Antibody mutants against a Maritalea NUDIX hydrolase

A loop aspartate, ringed by lysine, histidine and serine from the antibody's heavy chain, marks this binding site on a NUDIX hydrolase from Maritalea. All structures and binding outcomes here are predictions, with no affinity measurements behind them.

Target sequence: MAEFFDNLKDAPPINQPLAQGSVSMVFLGDSVLMEKRSDNGQWSFPGGRAEPGEAPEVCAARELEEETGLAGLTLEFVTLFDNPGSIGAYDDGNVVQTHMSVFAAELTQMPALHISEESTQLKFISLAELRQIDLAASHNPIRKLATDLLSKAAT

Starting antibody Fv: VH: EVQLVESGGGLVQPDGSLRLSCAVSGYMDVNDHKLNWIRQTPGKGLEWVASVDPWDKTFYNPSVKGRITISRDGSKNTFYLQMNSLRAEDTAVYYCAKFLSYDDEETRGVWGQGTLVTVSS VL: DIQLTQSPSSLSASVGDRVTITCRASKSRGIIVGNLLNWYQQKPGRAPKLLIYALSLLESGVPSRFSGSGSGTHFTLTISSLQPEDFATYYCQQPHIYSWTFGQGTKVEIK

In silico complex, binder last:
């Protein structure tokens, strides 16, 4: 279990080295692939922490395959989130700042999906639903970005 | 306030060498961010030169590969561009810049003010 | 490799005019993802200044007369009512994970 912060004022003091993570926005039409976490029942984008020495795009592809079964997609780099207030505090007492590299893919047909033990649902969530789902707090900036991109593509 | 200040520019002869420095002040730690050198020539506009990531992986524009090295020194909160075998086409204003941050307003658009490198005989 | 081509290379306009600058990418990154494009303003003797990031988001302190739009391979920067301080060169830019690509620039001159 982790508690996530988005500003330095509210976060406990960092006690671990900076970590890097990657997340993927996989689009199908007006929808984006989301997973509902087993541990807290919240929705999140597929992703996770980089392993030592792992390049951000390798991390994104690995996490996507592990969590959803999707492999072989061309992931386009979208942006970097490096807000110093983006901090996770874990039950083991670790407090870590994470930079998050955001990637995306655009699909033209429904893919075969394979849910992992870490999640109870894998679903393409429409733009309308994305605005209102119960999302992991650390992913709020990614929801804003995905919402903006989907909104602009519709016009 | 985060600031980037370049230094080390000047006049240099062809085949010469020069090291540019980018001193970083404020809360930004050069060890934690992707860092860039961008150059600008009259008439050619802006051209990306080199990048280094927090894990010391380096990337170079093909036009400069093999002649230019980017590096950093976290103890001085400074990163560098070592330029060797300089040519006339390397004459430019050189800027240092942090990789564009989507979610950190203070560092999203941070560039230095530039340092001029002139390569002439 | 993606190349960015701006049009026009230069223009002259009067204070109050609506100005539109275009940026064309040589390759689409997708209908949705391809919308990620930045715009910079550069005044003579100054470093480039970020105006717009991620297609249409205004950087803090940038006047609302600036707007960005586009999709796929076609992107525009619009100044709805040109002001004297908007005399500058404008660059489009796509940041890739390990490199940056810039357009060649559009110089906006006041008549």
């Amino acid at each position: 279990m982790a508690e996530f912060f988005d500003n330095l004022k509210d976060a406990p003091p960092i006690n671990q080295p900076l970590a890097q993570g990657s997340v993927s926005m996989v689009f199908l039409g007006d929808s984006v692939l989301m997973e509902k976490r087993s541990d807290n029942g919240q929705w999140s984008f597929p992703g996770g922490r980089a392993e030592p020495g792992e390049a951000p795009e390798v991390c994104a592809a690995r996490e996507l395959e592990e969590e959803t079964g999707l492999a072989g997609l061309t992931l386009e780099f979208v942006t970097l989130f490096d807000n110093p207030g983006s901090i996770g505090a874990y039950d083991d007492g670790n407090v870590v700042q994470t930079h998050m590299s955001v990637f995306a893919a655009e699909l033209t047909q429904m893919p075969a999906l394979h849910i992992s033990e870490e999640s109870t649902q894998l679903k393409f969530i429409s733009l309308a639903e994305l605005r209102q789902i119960d999302l992991a707090a650390s992913h709020n900036p990614i929801r804003k970005l995905a919402t903006d991109l989907l909104s602009k593509a519709a016009t | 306030e985060v600031q980037l200040v370049e230094s080390g520019g000047g006049l240099v002869q062809p085949d010469g060498s020069l090291r540019l420095s980018c001193a970083v002040s404020g809360y930004m730690d050069v060890n934690d961010h992707k860092l860039n050198w961008i150059r600008q020539t009259p008439g050619k506009g802006l051209e990306w030169v080199a990048s280094v990531d927090p894990w010391d992986k380096t990337f170079y524009n093909p036009s400069v590969k093999g002649r230019i090295t980017i590096s950093r020194d976290g103890s001085k909160n400074t990163f560098y561009l070592q330029m060797n075998s300089l040519r006339a086409e390397d004459t430019a204003v050189y800027y240092c810049a942090k990789f564009l941050s989507y979610d950190d307003e203070e560092t999203r658009g941070v560039w230095g003010q530039g340092t001029l490198v002139t390569v002439s005989s | 490799d993606i190349q960015l081509t701006q049009s026009p290379s230069s223009l002259s306009a009067s204070v109050g005019d609506r100005v539109t600058i275009t940026c064309r990418a040589s390759k689409s990154r997708g209908i949705i993802v391809g919308n990620l494009l930045n715009w910079y303003q550069q005044k003579p003797g100054r470093a480039p200044k970020l105006l717009i990031y991620a297609l249409s988001l205004l950087e803090s302190g940038v006047p609302s007369r600036f707007s960005g739009s586009g999709s796929g391979t076609h992107f525009t920067l619009t100044i709805s009512s040109l002001q004297p301080e908007d005399f500058a060169t404008y660059y489009c830019q796509q940041p890739h994970i390990y490199s940056w690509t810039f357009g060649q620039g559009t110089k906006v001159e006041i008549k």

The prefixes H: and L: mark the antibody's heavy and light chains, and unprefixed residues belong to the target. Numbering is sequential along each chain. Each mutant is made from and compared with the reference, the best design so far, beginning with the starting Fv.

1. What does H:Tyr102→Phe/L:Ile32→Trp do? Predicted affinity is about the same, so the reference stays. In CDR-H3, phenylalanine rests on Thr79, Phe81 and Leu145 as tyrosine does, suggesting the hydroxyl is dispensable. The CDR-L1 tryptophan keeps isoleucine's contacts and also reaches Leu150 and Ala153, while L:Ser56 loses its hydrogen bond to Lys152.

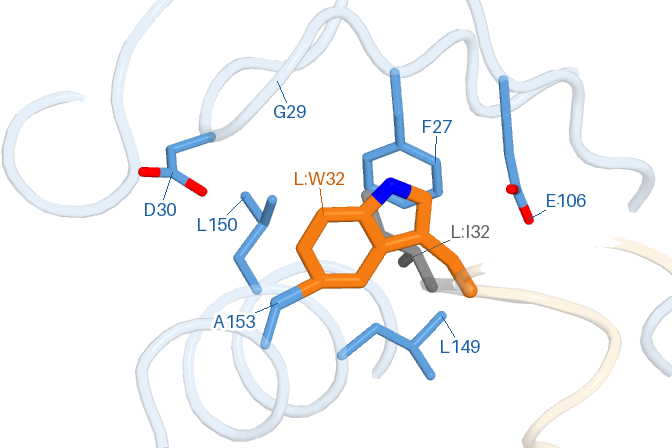
L:Ile32→Trp near Phe27, Glu106 and Leu149, with the old side chain gray, the new one orange and target residues blue. Only one of the repeated predictions is pictured each time, with dashes for its possible hydrogen bonds; the discussion ignores those that don't recur across predictions.

2. How does H:Tyr102→Thr fare? Predicted binding hardly changes, and the mutation is set aside. Threonine still meets Thr79 and Phe81 but falls short of Leu145, so an aromatic ring appears optional here.

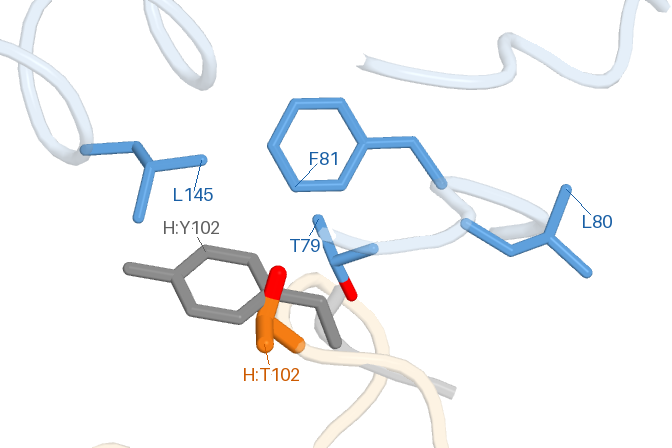
H:Tyr102→Thr beside Thr79, Phe81 and Leu145.

3. What follows from H:Ser101→Glu/L:Ile97→Thr? Predicted affinity falls sharply, and both are dropped. In CDR-H3, serine's hydrogen bond to Asp82 disappears, as does the bond from H:Asp103 to that residue's backbone. In CDR-L3, isoleucine's packing against Pro56, Phe77 and Phe103 gives way to glancing contact with Glu76 and Phe77. A longer, acidic side chain probably sits poorly beside Asp82, but neither mutation is isolated.

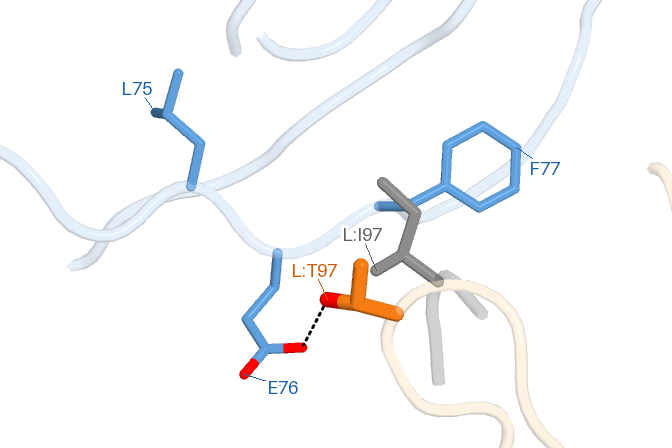
L:Ile97→Thr near Glu76 and Phe77, with the old binder overlaid on the new pose.

4. Does H:Lys57→Tyr/L:Tyr98→Phe make a difference? This mutant is expected to bind about as well as the reference, which stands. In CDR-H2, lysine only grazes Ala55, whereas tyrosine lies against it and hydrogen-bonds to the Gly53 backbone. L:Phe98 gives up the packing and hydrogen bond with Glu57, so gain and loss may cancel.

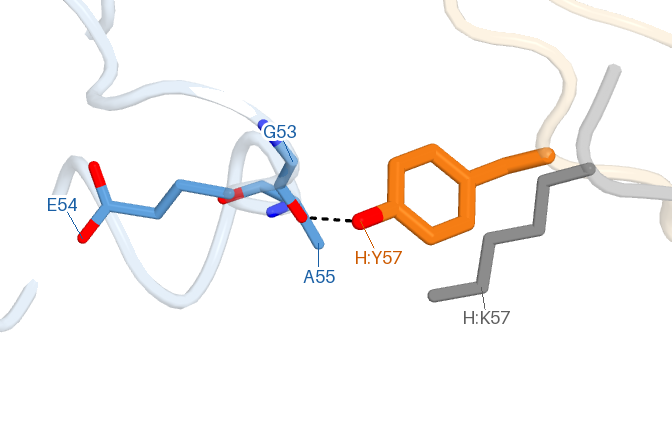
H:Lys57→Tyr alongside Gly53, Glu54 and Ala55.

5. What comes of H:Asp104→Glu? Predicted affinity stays roughly level, and aspartate remains. The longer CDR-H3 side chain no longer sits near the like-charged Asp82 and still touches Pro84, but it leaves Asn83. Any relief of repulsion seems small or offset.

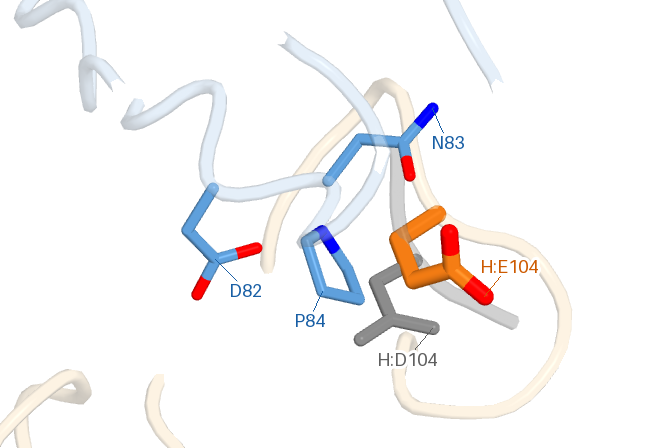
H:Asp104→Glu next to Asp82, Asn83 and Pro84.

6. How does the complex respond to H:Ser101→Lys/H:Asp103→His? The pair is predicted to destabilize it greatly and is discarded. Lysine loses serine's hydrogen bond to Asp82 and merely brushes Thr79 and Leu80. Histidine contacts Phe81 and Pro141 but lacks aspartate's bonds to the Asp82 and Asn83 backbone. Fit may matter more than opposite charge here, though the mutations' shares are unknown.

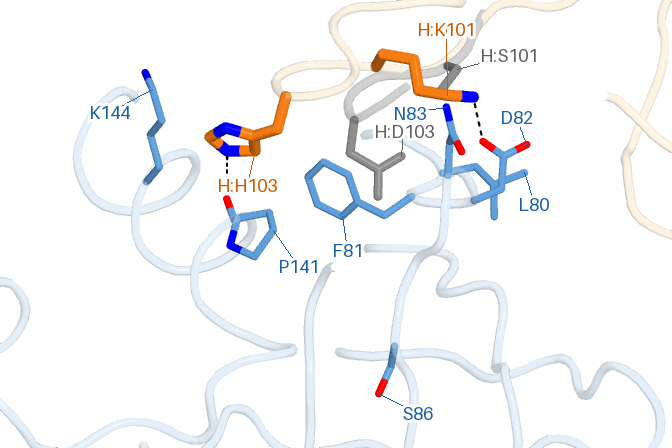
H:Ser101→Lys/H:Asp103→His around Phe81, Asp82, Asn83 and Pro141.

7. What is the effect of H:Thr107→Ile/L:Gly30→Ile? Predicted binding is similar, so neither is kept. Both original residues make only faint contact. H:Ile107 now meets Pro84, and L:Ile30 lies against Glu76 and Ala104 through Glu106, while L:Val33 loses its backbone bond to Glu106. The added packing brings no evident net benefit.

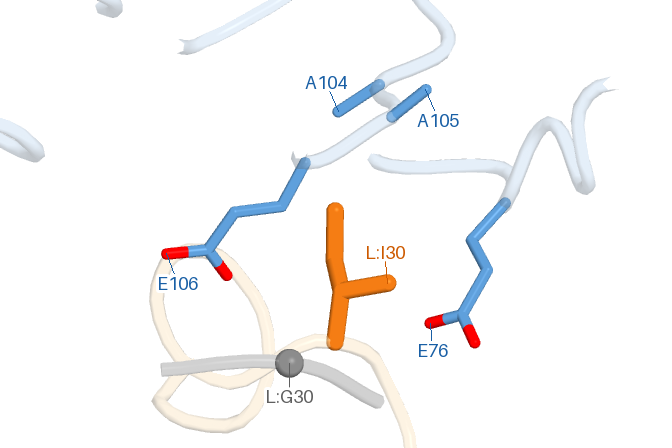
L:Gly30→Ile with Glu76, Ala104, Ala105 and Glu106.

8. How does L:Ser56→Glu/L:Ile97→Tyr compare? It is expected to be a comparable binder, leaving the reference in place. In CDR-L2, glutamate trades serine's hydrogen bond to Lys152 for packing, with no salt bridge despite the opposite charges. Tyrosine retains isoleucine's contacts with Pro56 and Phe77 but not Phe103.

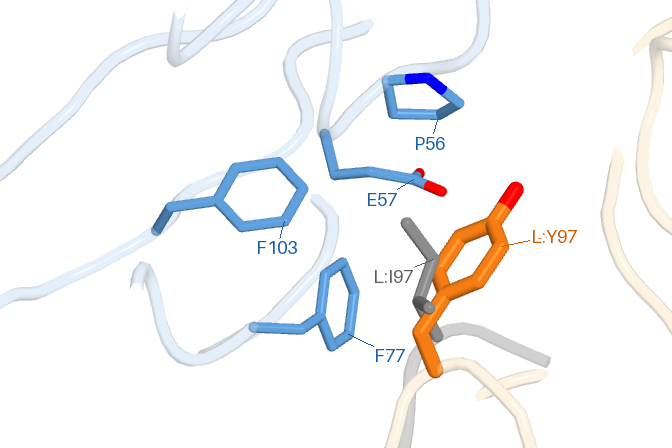
L:Ile97→Tyr near Pro56, Phe77 and Phe103.

9. What happens with L:Ser56→Asn? Predicted affinity rises, and this mutant becomes the reference. Asparagine preserves the hydrogen bond to Lys152 and also packs against that helical residue. Its slightly longer, polar side chain probably helps by doing both at once.

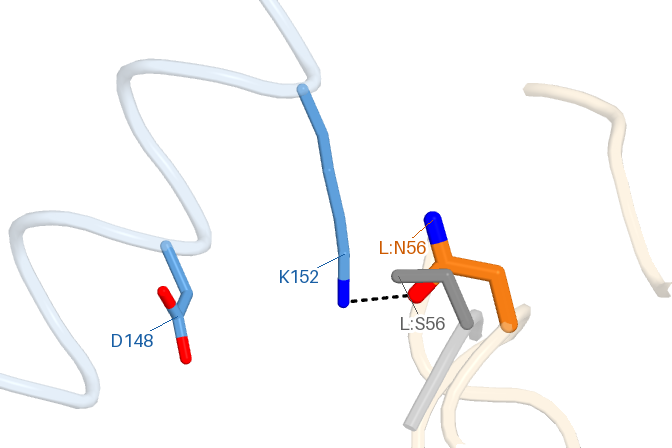
L:Ser56→Asn beside Asp148 and Lys152.

10. What does H:Lys57→Arg/L:Leu36→Ile do? The pair is predicted to stabilize the complex, and both carry forward. Arginine replaces lysine's marginal contact at Ala55 with a salt bridge to Glu57. In CDR-L1, isoleucine touches Val78 and Leu149 as leucine does. Meanwhile L:Tyr98 loses its Glu57 hydrogen bond, and L:Ile97 leaves Pro56 and Phe103. The salt bridge is a plausible contributor, but arginine is not tested alone.

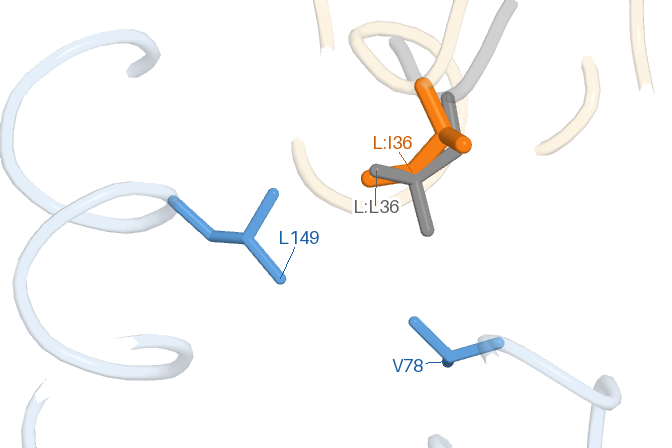
L:Leu36→Ile with Val78 and Leu149.

11. How does H:Arg57→Phe/L:Arg29→Ala fare? It is expected to be a weaker binder, so both arginines stay. Phenylalanine rests on Glu54 and Ala55 in place of the Glu57 salt bridge. The CDR-L1 alanine touches Glu76 but forfeits the salt bridge there and the hydrogen bond to the Phe77 backbone. Nonpolar contact seems a poor substitute for charge pairing, although either mutation could dominate.

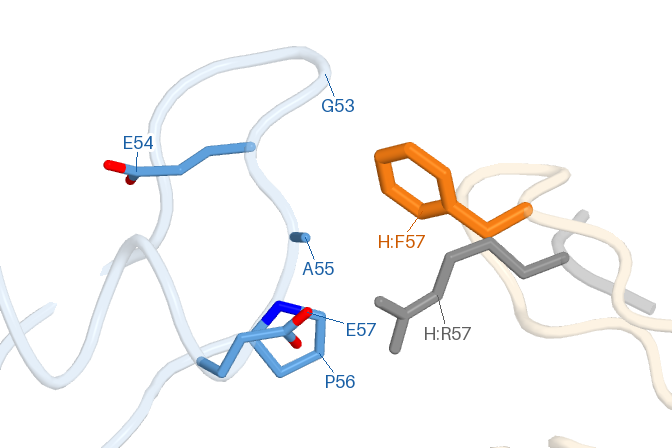
H:Arg57→Phe near Glu54, Ala55 and Glu57.

12. What follows from L:Val33→Leu/L:Ile97→Asn? Predicted binding is stronger, and both join the reference. Leucine keeps the backbone bond to Glu106 and exchanges valine's Val78 contact for Glu76, Ala104 and Glu106. Asparagine touches Phe77, like the isoleucine it replaces. Elsewhere H:Phe99 and the H:Leu100 backbone engage Thr79. A closer fit along the target's strands may explain the gain, which belongs to the pair.

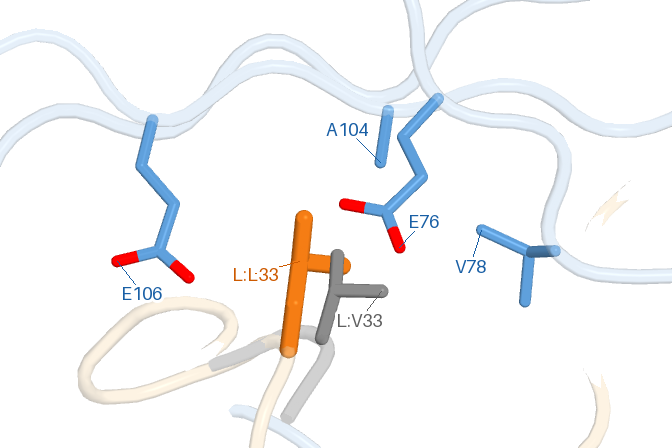
L:Val33→Leu among Glu76, Val78, Ala104 and Glu106.

13. What is the effect of H:Asp103→Val? Predicted affinity barely moves, and the reference holds. Valine loses the hydrogen bonds to Asp82 and Asn83 but keeps Phe81 and adds Pro141 and Leu145. Hydrophobic packing and the removal of a negative charge near Asp82 may compensate.

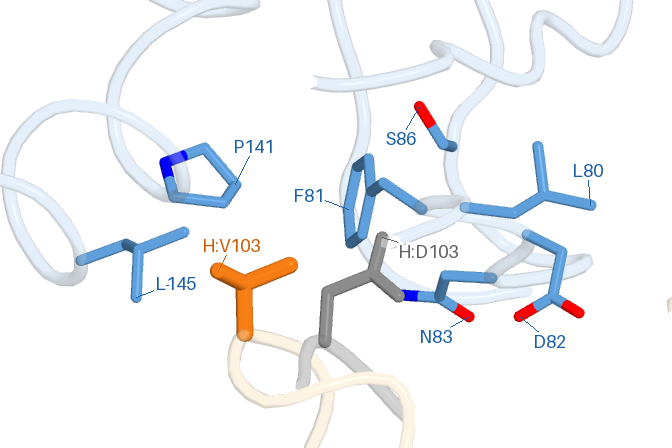
H:Asp103→Val near Phe81, Asp82, Pro141 and Leu145.

14. What about H:Asp103→Asn? Predicted binding is essentially unchanged, and aspartate is retained. The neutral amide preserves the Phe81 contact and the hydrogen bonds to Asp82 and Asn83. This suggests that the aspartate's charge costs little overall.

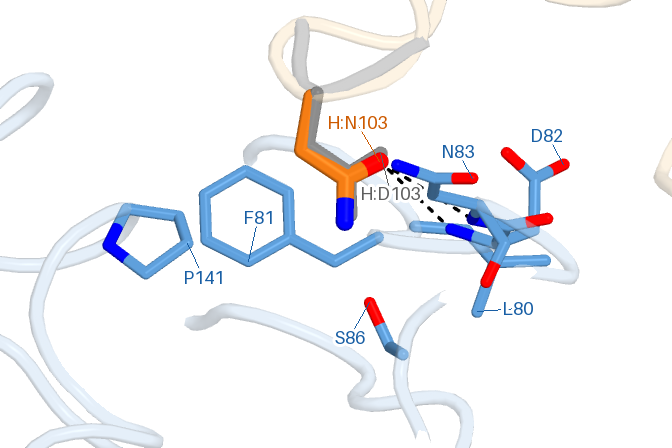
H:Asp103→Asn beside Phe81, Asp82 and Asn83.

15. Does H:Lys34→Ile make a difference? The mutant is expected to be a stronger binder and becomes the reference. This CDR-H1 lysine contacts Phe77, whereas isoleucine covers both Phe77 and Leu80. L:Tyr98 also gains contact with Phe77. A branched hydrocarbon probably suits this nonpolar patch better than a charged side chain.

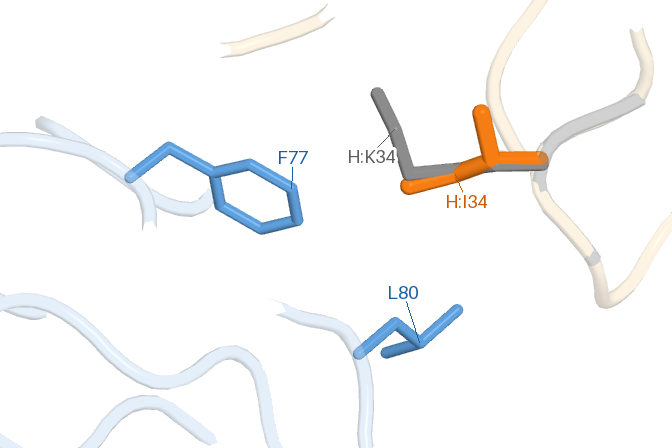
H:Lys34→Ile with Phe77 and Leu80.

16. What happens with H:Asp104→Leu? Predicted affinity holds about steady, so leucine is not adopted. It touches Asn83 as aspartate does and removes a like charge near Asp82, while H:Asp103 loses its backbone bond to Asn83. Together with mutant 5, this suggests a tolerant position.

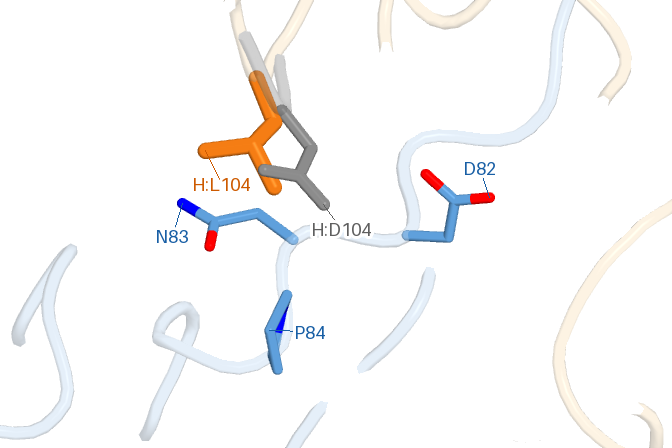
H:Asp104→Leu alongside Asp82, Asn83 and Pro84.

17. How does L:Asn56→Asp/L:Leu57→Trp compare? The complex is predicted to be about as stable, and the reference stands. Aspartate forms a salt bridge with Lys152 but sits near the negative Asp148. Tryptophan replaces leucine's faint contacts with packing on Lys144, Leu145 and Asp148, plus a hydrogen bond to Asp148. Repulsion might offset these additions, but the contacts do not settle it.

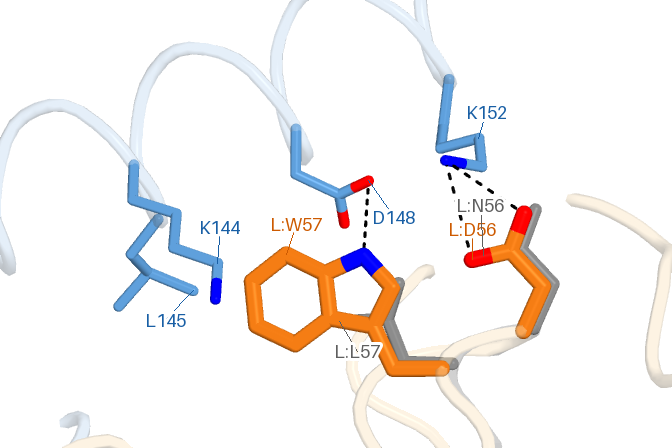
L:Asn56→Asp/L:Leu57→Trp near Lys144, Leu145, Asp148 and Lys152.

The best design overall is mutant 15, whose predicted binding is far stronger than that of the starting Fv. It carries H:Lys34→Ile/H:Lys57→Arg/L:Val33→Leu/L:Leu36→Ile/L:Ser56→Asn/L:Ile97→Asn.

Its sequence: VH: EVQLVESGGGLVQPDGSLRLSCAVSGYMDVNDHILNWIRQTPGKGLEWVASVDPWDRTFYNPSVKGRITISRDGSKNTFYLQMNSLRAEDTAVYYCAKFLSYDDEETRGVWGQGTLVTVSS VL: DIQLTQSPSSLSASVGDRVTITCRASKSRGIILGNILNWYQQKPGRAPKLLIYALNLLESGVPSRFSGSGSGTHFTLTISSLQPEDFATYYCQQPHNYSWTFGQGTKVEIK

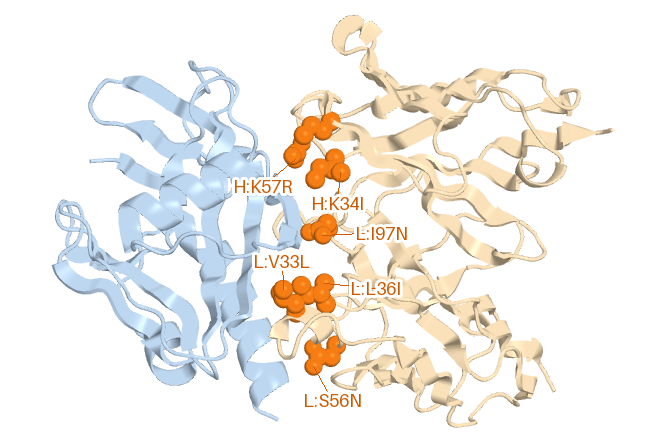
The whole final complex, with the target pale blue, the binder pale orange and side chains that differ from the start as orange spheres.

The predictions favor a binder that surrounds Asp82 with polar partners: H:Lys98 for a salt bridge, and H:His33 and the small H:Ser101 for hydrogen bonds. The neighboring strand suits nonpolar side chains, with H:Ile34 over Phe77 and Leu80 and H:Phe99 against Phe77 and Thr79. At Lys152, the favored partner is L:Asn56, a neutral amide that both bonds and packs.

Paired mutants give less direct support to H:Arg57 and L:Arg29 opposite Glu57 and Glu76, and to L:Leu33 together with L:Asn97. In the modelled complex, the CDR-L1 backbone holds Glu106 while the hydrophobic L:Ile32 and L:Ile36 cover Leu149.

The predictions argue against long, charged replacements for H:Ser101 and against removing both arginines, although these warnings also rest on double mutants. H:Tyr102, H:Asp103 and H:Asp104 tolerate the single mutations tried, and extra bulk or extra contacts do not reliably raise predicted affinity.